# Designing a minibinder for a Spirosoma Ig-like domain

The target is an Ig-like domain-containing protein from Spirosoma.

Target sequence: MLVSLNSLPQRTLAQAIADPPVQFTILADGKPVGPTSKVPISSQTITLTCQLTPEAHRQHPELDSNVIIKNAVINRVRGTTRVGFLNWSGSGNDLSIAFAPAEAPGDRYIIQLEDARIQYKNGTSMRLQKPIFYTISFRD

Starting binder sequence: SFPKLSKDEFVDLISVLLSKAKSFDDDDDDDDGKGKSEIDAYFKLIIQLMKENGYEDYYFALQ

Predicted structure:
Amino acid sequence: MLVSLNSLPQRTLAQAIADPPVQFTILADGKPVGPTSKVPISSQTITLTCQLTPEAHRQHPELDSNVIIKNAVINRVRGTTRVGFLNWSGSGNDLSIAFAPAEAPGDRYIIQLEDARIQYKNGTSMRLQKPIFYTISFRD
Amino acid sequence: SFPKLSKDEFVDLISVLLSKAKSFDDDDDDDDGKGKSEIDAYFKLIIQLMKENGYEDYYFALQ
């Protein structure tokens, strides 16, 4: 039976599902902070957003480039100790998290996005399958 | 000398450890530090892994 030999050898549905690459943007009082830069501790409001990389957006014009953030945890770490945390939940299609800087410039934030989604331009969405986190350091 | 994790392996591991630490937040009270000592142990490991993999003071984008 030669027809059975034309079965496709490699594709499974699980292998077709992949998160597109994303990147984070940090604003300190509305001004971008570079990806290798520390955030000024004197800032009043820090904003974190997540979006497709420019290349991922070009490869996926059917996707909105902004990532919707549903749930996140902001951990404040001093040395090796978590000295505080905040559970953050969005009320809808929030594209950003806003928070105050750490109390001391030696502290770091470790932010885990627990539920992040990419929206198709038709209004449906996909949840990122891999967990993601981001680290913010401070300077005076 | 332990081989460095790939970026995906590192992110997965840190995210699991963060989630395990968070599970103790649901039981956190001011008892004899049972939940706190476990949270501290998870964050010590998280910070050590970040240091060993060359990530201490840098932001990174995830793939």

Every structure and binding outcome here is predicted by computation rather than measured.

## The helices and the strand

Q: Binder L18, in the first helix, rests against target I110, Q112 and F133, while loop residue D28 has no lasting partner. What do L18I and D28K do?

A: The predicted effect is strongly negative, and the starting design remains the incumbent, the best so far. The mutant cannot be placed reliably on the target, so its contacts offer no explanation.

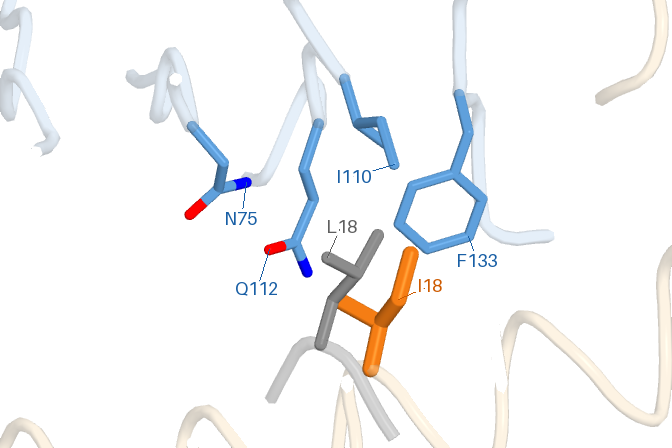
L18I near target N75, I110, Q112 and F133, with the old side chain gray, the new one orange and target residues blue. The close-ups each come from a single predicted structure, whose polar contacts are dashed; the discussion ignores those that don't recur across predictions.

Q: Binder F43, in the second helix, lies against target N75, V77 and R82, and strand residue A61 meets target Q23. How do F43W and A61W fare?

A: This is a far poorer predicted binder, with no dependable placement. Either tryptophan may be too bulky for its site.

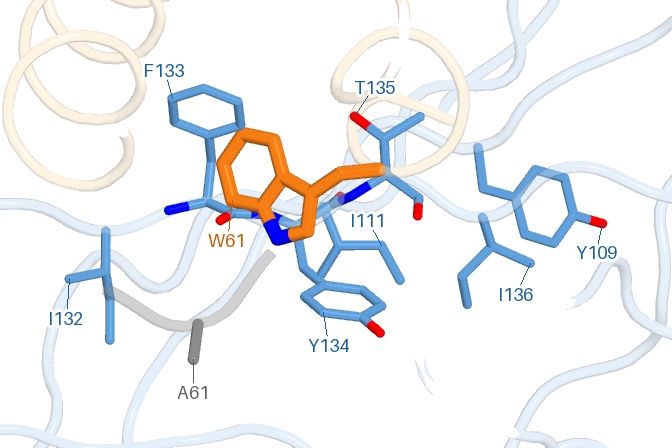
A61W in an overlay with target Y109, I111 and I132 through I136.

Q: Binder Y59 touches target P35 and Y134 and shares a backbone hydrogen bond with P35. What if Y59F accompanies F43T, at the site facing target N75, V77 and R82?

A: The pair is predicted to weaken binding greatly, leaving the complex uncertain. Y59F removes only a hydroxyl, so losing the F43 ring seems the likelier cause.

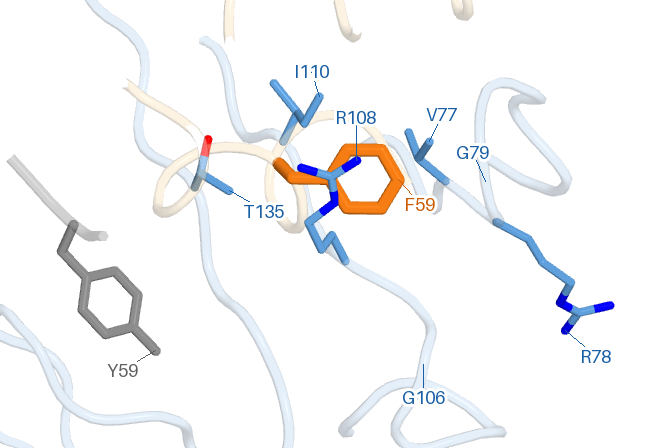
Y59F in an overlay with target V77, R108, I110 and T135.

Q: Binder I39 leans on target R82, and terminal Q63 grazes target P21. What follows from I39D and Q63M?

A: The mutant is expected to be a much weaker binder, and no reliable arrangement emerges. Aspartate could pair with arginine, but isoleucine may serve better by covering its hydrocarbon stem.

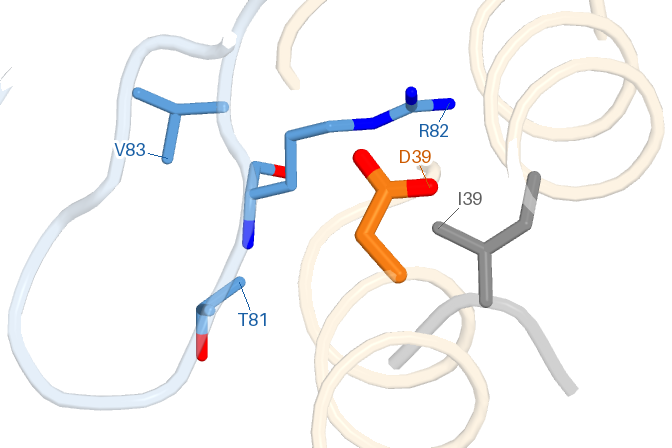
I39D beside target T81, R82 and V83.

Q: Binder K44 touches target T80 and bonds to its backbone, much as binder Y59 does with target P35. What about K44Q with Y59Q?

A: The predicted effect is neutral, so the incumbent stays. Both backbone bonds survive, plausibly because they need no particular side chain. Q59 also reaches target I136 and hydrogen-bonds to Y134 and the S37 backbone, without net benefit.

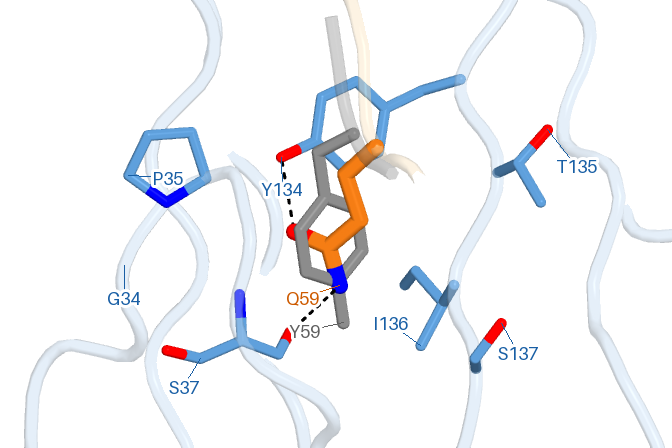
Y59Q among target P35, S37, Y134 and I136.

Q: Binder D28 lacks a steady partner, while I39 contacts target R82. How does D28I with I39E compare?

A: Predicted binding is far weaker, with no trustworthy placement. Both acids tried at position 39 now accompany large losses, suggesting that nonpolar contact matters there, although neither is tested alone.

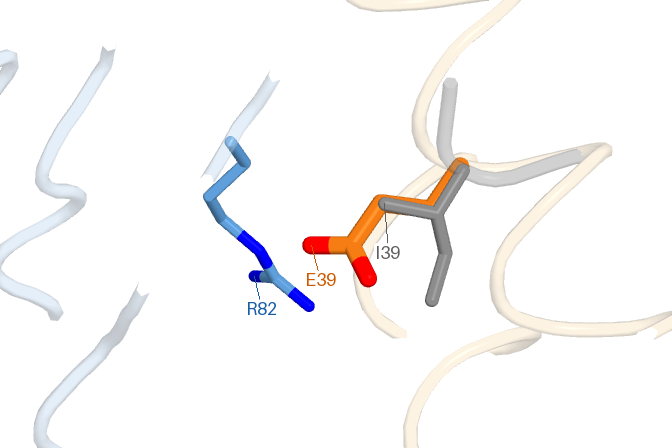
I39E in an overlay with target R82.

Q: Binder L18 spans target I110, Q112 and F133, and loop residue E56 brushes target R108 and S137. What do L18I and E56P bring?

A: The mutant is a poorer predicted binder. I18 keeps only target Q112, although binder M50 and F60 gain contacts elsewhere. Isoleucine branches closer to the backbone than leucine, which may keep it from reaching the hydrophobic patch.

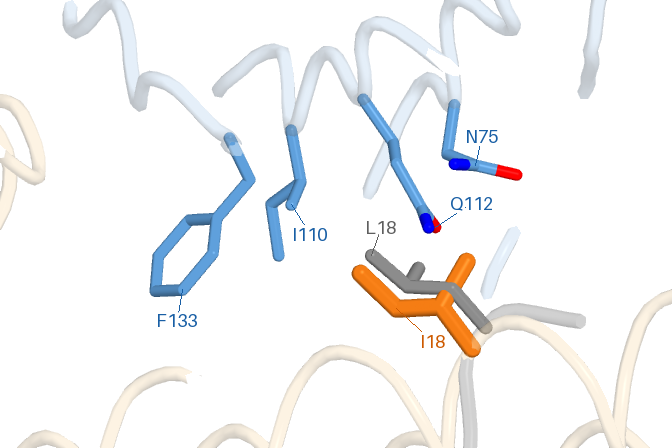
L18I facing target N75, I110, Q112 and F133.

Q: Binder V11 touches target F133, whereas D28 makes no sustained contact. What happens with V11I and D28Y?

A: Predicted binding is about unchanged, and neither substitution is kept. I11 still meets target F133 and Y28 finds no partner, so position 11 appears to tolerate an extra carbon.

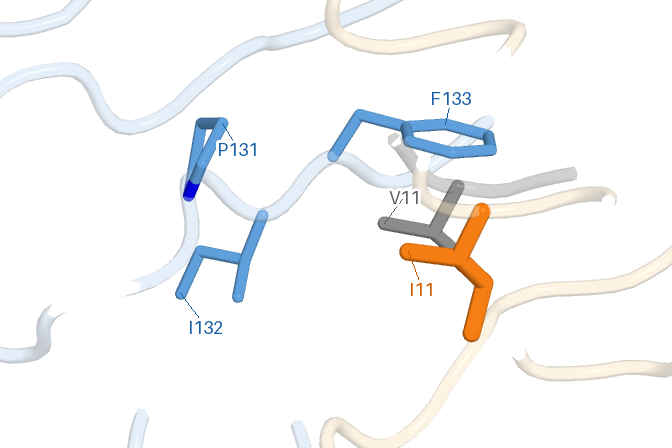
V11I beside target P131, I132 and F133.

Q: Binder I14 also touches target F133, and Y59 sits against target P35 and Y134. What is the effect of I14V with Y59Q?

A: The pair is predicted to strengthen binding, and this mutant becomes the incumbent. V14 retains target F133, Q59 trades its old partners for target I136 and a hydrogen bond to the S37 backbone, and binder M50 gains target T135. Since Y59Q is neutral alongside K44Q, the smaller valine may help the binder settle, alone or together with Q59.

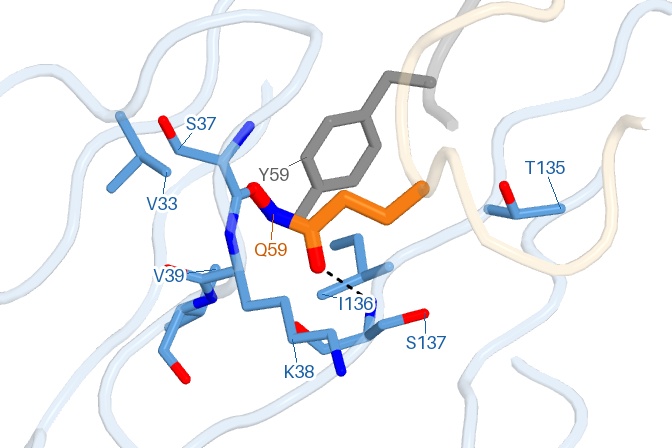
Y59Q near target S37, K38, T135 and I136.

Q: Binder L18 still covers target I110, Q112 and F133, while E56 skims target R108. How do L18Y and E56W perform?

A: The predicted effect is negative. Y18 hydrogen-bonds to target N75 but loses I110, and W56 lies against target R108. Binder S19 loses its hydrogen bond to target Q112, and binder K22 leaves target V73, suggesting that the larger ring displaces the helix.

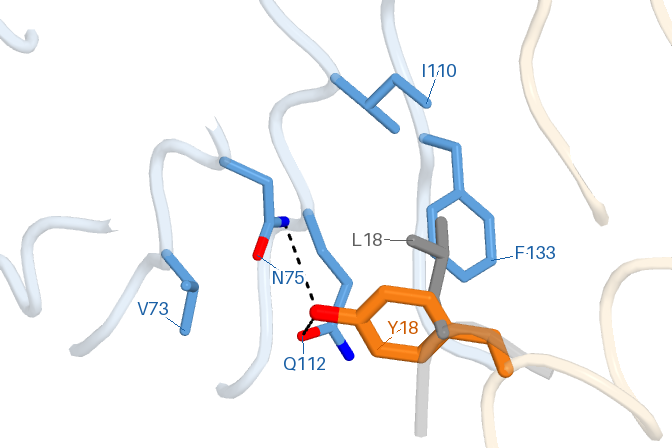
L18Y among target V73, N75, I110, Q112 and F133.

## The loops flanking the strand, and the helical face

Q: On either side of the binder's strand, Y58 touches target T36 and L62 touches target F133. What comes of Y58G and L62A?

A: The mutant is expected to be a stronger binder and takes over as incumbent. G58 forms backbone hydrogen bonding with target T135, and A62 does so with target P131 while touching K130. Binder D57 also bonds to the backbone of target S137. Smaller side chains probably let this segment pair closely with the target's strand, though their separate contributions are unknown.

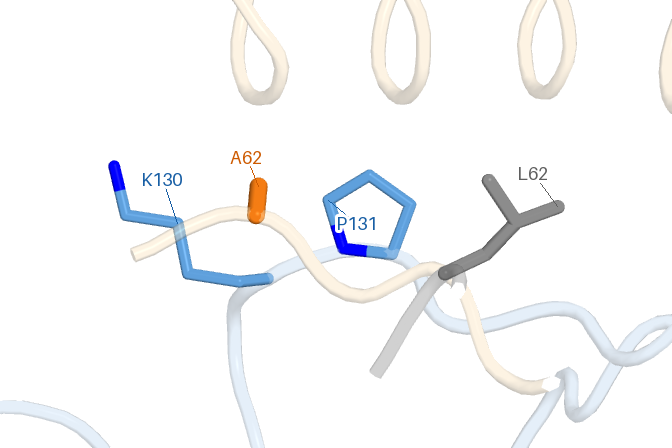
L62A in an overlay with target K130 and P131.

Q: Binder F43 covers target N75, V77 and R82, and A61 now meets target I132. What do F43S and A61S do?

A: They are predicted to weaken binding sharply, and the mutant has no convincing position on the target. Small, polar serine probably cannot replace the broad surface of phenylalanine, though A61S may contribute.

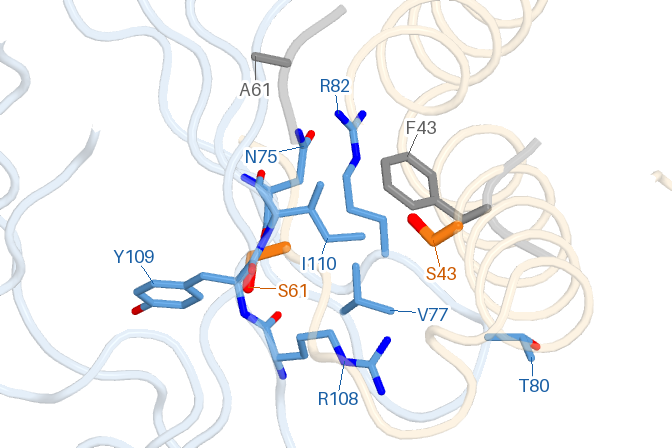
F43S and A61S in an overlay with target N75, V77, R82 and I110.

Q: Neither binder E52, in the second helix, nor Y55, in the following loop, keeps contact with the target. What about E52I and Y55A?

A: This is a better predicted binder, and both substitutions join the incumbent. Neither new residue steadily touches the target, so contacts do not explain the gain. An effect on the binder's own shape is possible.

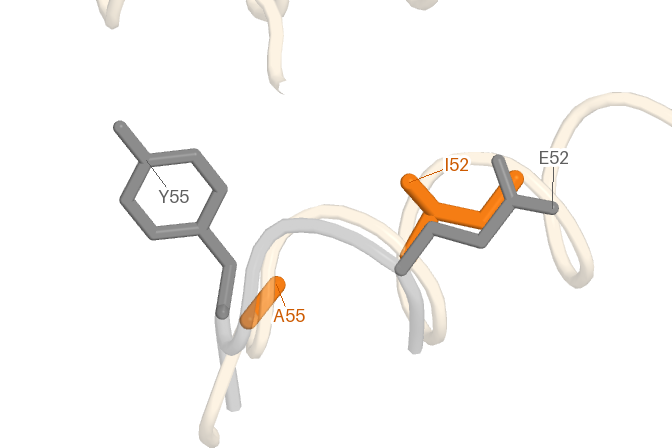
E52I and Y55A, with no target residue close enough to draw.

Q: Binder V11 meets target F133, while K22 touches target V73 and forms a salt bridge with E114. How do V11A and K22L fare?

A: The predicted effect is strongly negative. A11 only grazes target P131 and F133, and L22 keeps target V73 but loses the salt bridge. Binder D57 also loses contacts. Reduced hydrophobic cover and the missing charge pair could both be responsible.

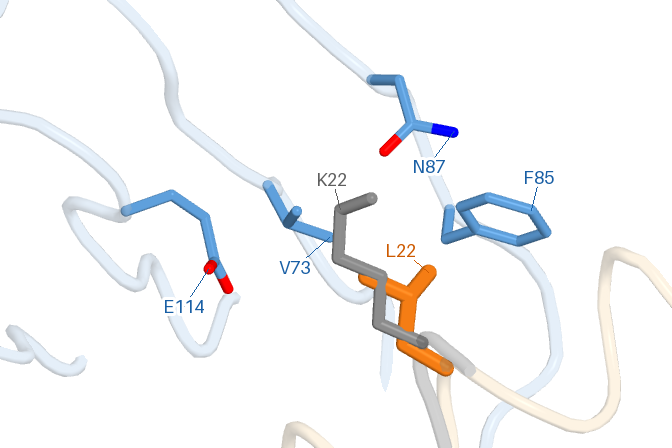
K22L near target V73, F85, N87 and E114.

Q: Binder A21 has no regular partner, whereas D57 lies along target T135, I136 and S137 and hydrogen-bonds to S137. What follows from A21S and D57G?

A: The mutant is expected to be a weaker binder. S21 brushes target R82, and G57 makes only faint contact with target P35, T135 and S137. Binder Q63 gains target P21, but that probably cannot make up for the lost aspartate anchor.

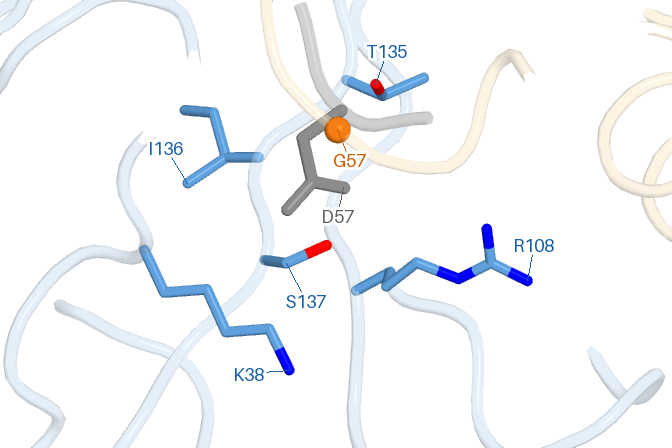
D57G beside target K38, R108 and T135 through S137.

Q: With binder L18 on target I110, Q112 and F133, and binder D57 along target T135 through S137, what do L18P and D57T bring?

A: The result is a far poorer predicted binder whose placement is unresolved. Proline lacks the backbone hydrogen that a helix uses for bonding, making L18P the likelier cause, though D57T may add to the loss.

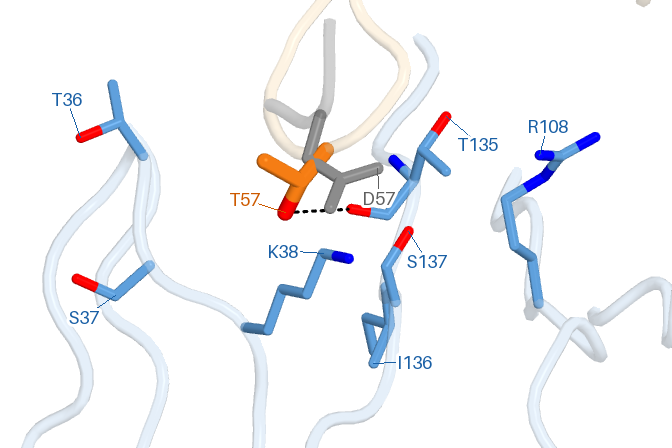
D57T among target K38, R108, T135 and S137.

## The strand pairing

Q: Binder F60 touches target F133 and T135 and pairs with the F133 backbone, while binder F43 faces target N75, V77 and R82. What happens with F43Q and F60V?

A: Binding is predicted to weaken greatly, and no credible complex forms. Removing both aromatic rings probably strips away too much nonpolar surface.

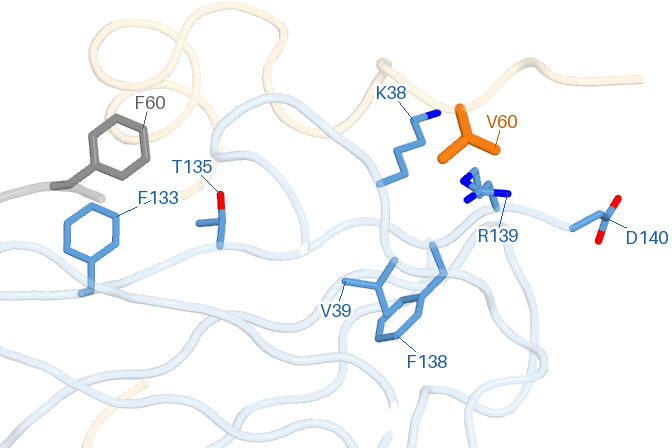
F60V in an overlay with target K38, V39, F133 and T135.

Q: Binder G58 and F60 pair through their backbones with target T135 and F133, respectively. How do G58E and F60Y compare?

A: The predicted effect is negative, and the incumbent stands. E58 now pairs with target S137 and Y60 with target T135, while binder D57 loses contacts and Q59 moves toward target G34, P35 and S37. The strand appears to slip by two residues, perhaps because the earlier alignment needs glycine at position 58.

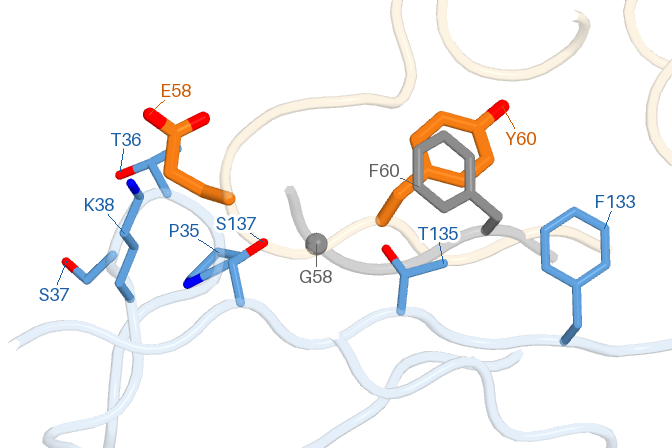
G58E and F60Y in an overlay with target T36, S37, F133, T135 and S137.

## The whole interface

The best design carries I14V, E52I, Y55A, Y58G, Y59Q and L62A. It is expected to be a much stronger binder than the starting design, and its interface is predicted with confidence.

Final binder sequence: SFPKLSKDEFVDLVSVLLSKAKSFDDDDDDDDGKGKSEIDAYFKLIIQLMKINGAEDGQFAAQ

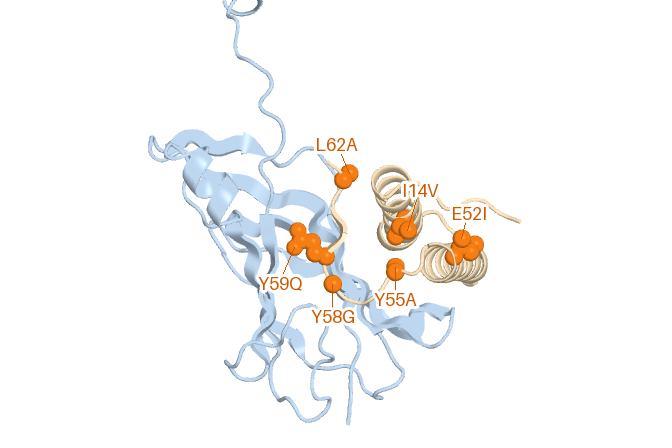
The final complex, with the target pale blue, the binder pale orange and side chains that differ from the start as orange spheres.

The predictions favor hydrophobic cover of target F133 by binder F10, V11, V14, L18 and F60, with leucine at position 18 also reaching target I110. On the second helix, they favor phenylalanine at 43 against target N75, V77 and R82, and nonpolar isoleucine at 39. Polar contacts border these patches: binder S19 hydrogen-bonds to target Q112, and binder K22 and D25 form salt bridges with target E114 and R82.

Along the strand, the favored arrangement pairs the backbones of binder G58, F60 and A62 with target T135, F133 and P131. Small residues at 58 and 62 appear to suit it, with binder D57 holding target S137 and binder Q59 bonding to the backbone of target V22 and F24.

Because the substitutions come in pairs, individual warnings remain inferences. The predictions argue against replacing binder L18, F43 or F60, placing an acid at 39, removing the D57 side chain, or shrinking V11 while giving up the positive charge at 22.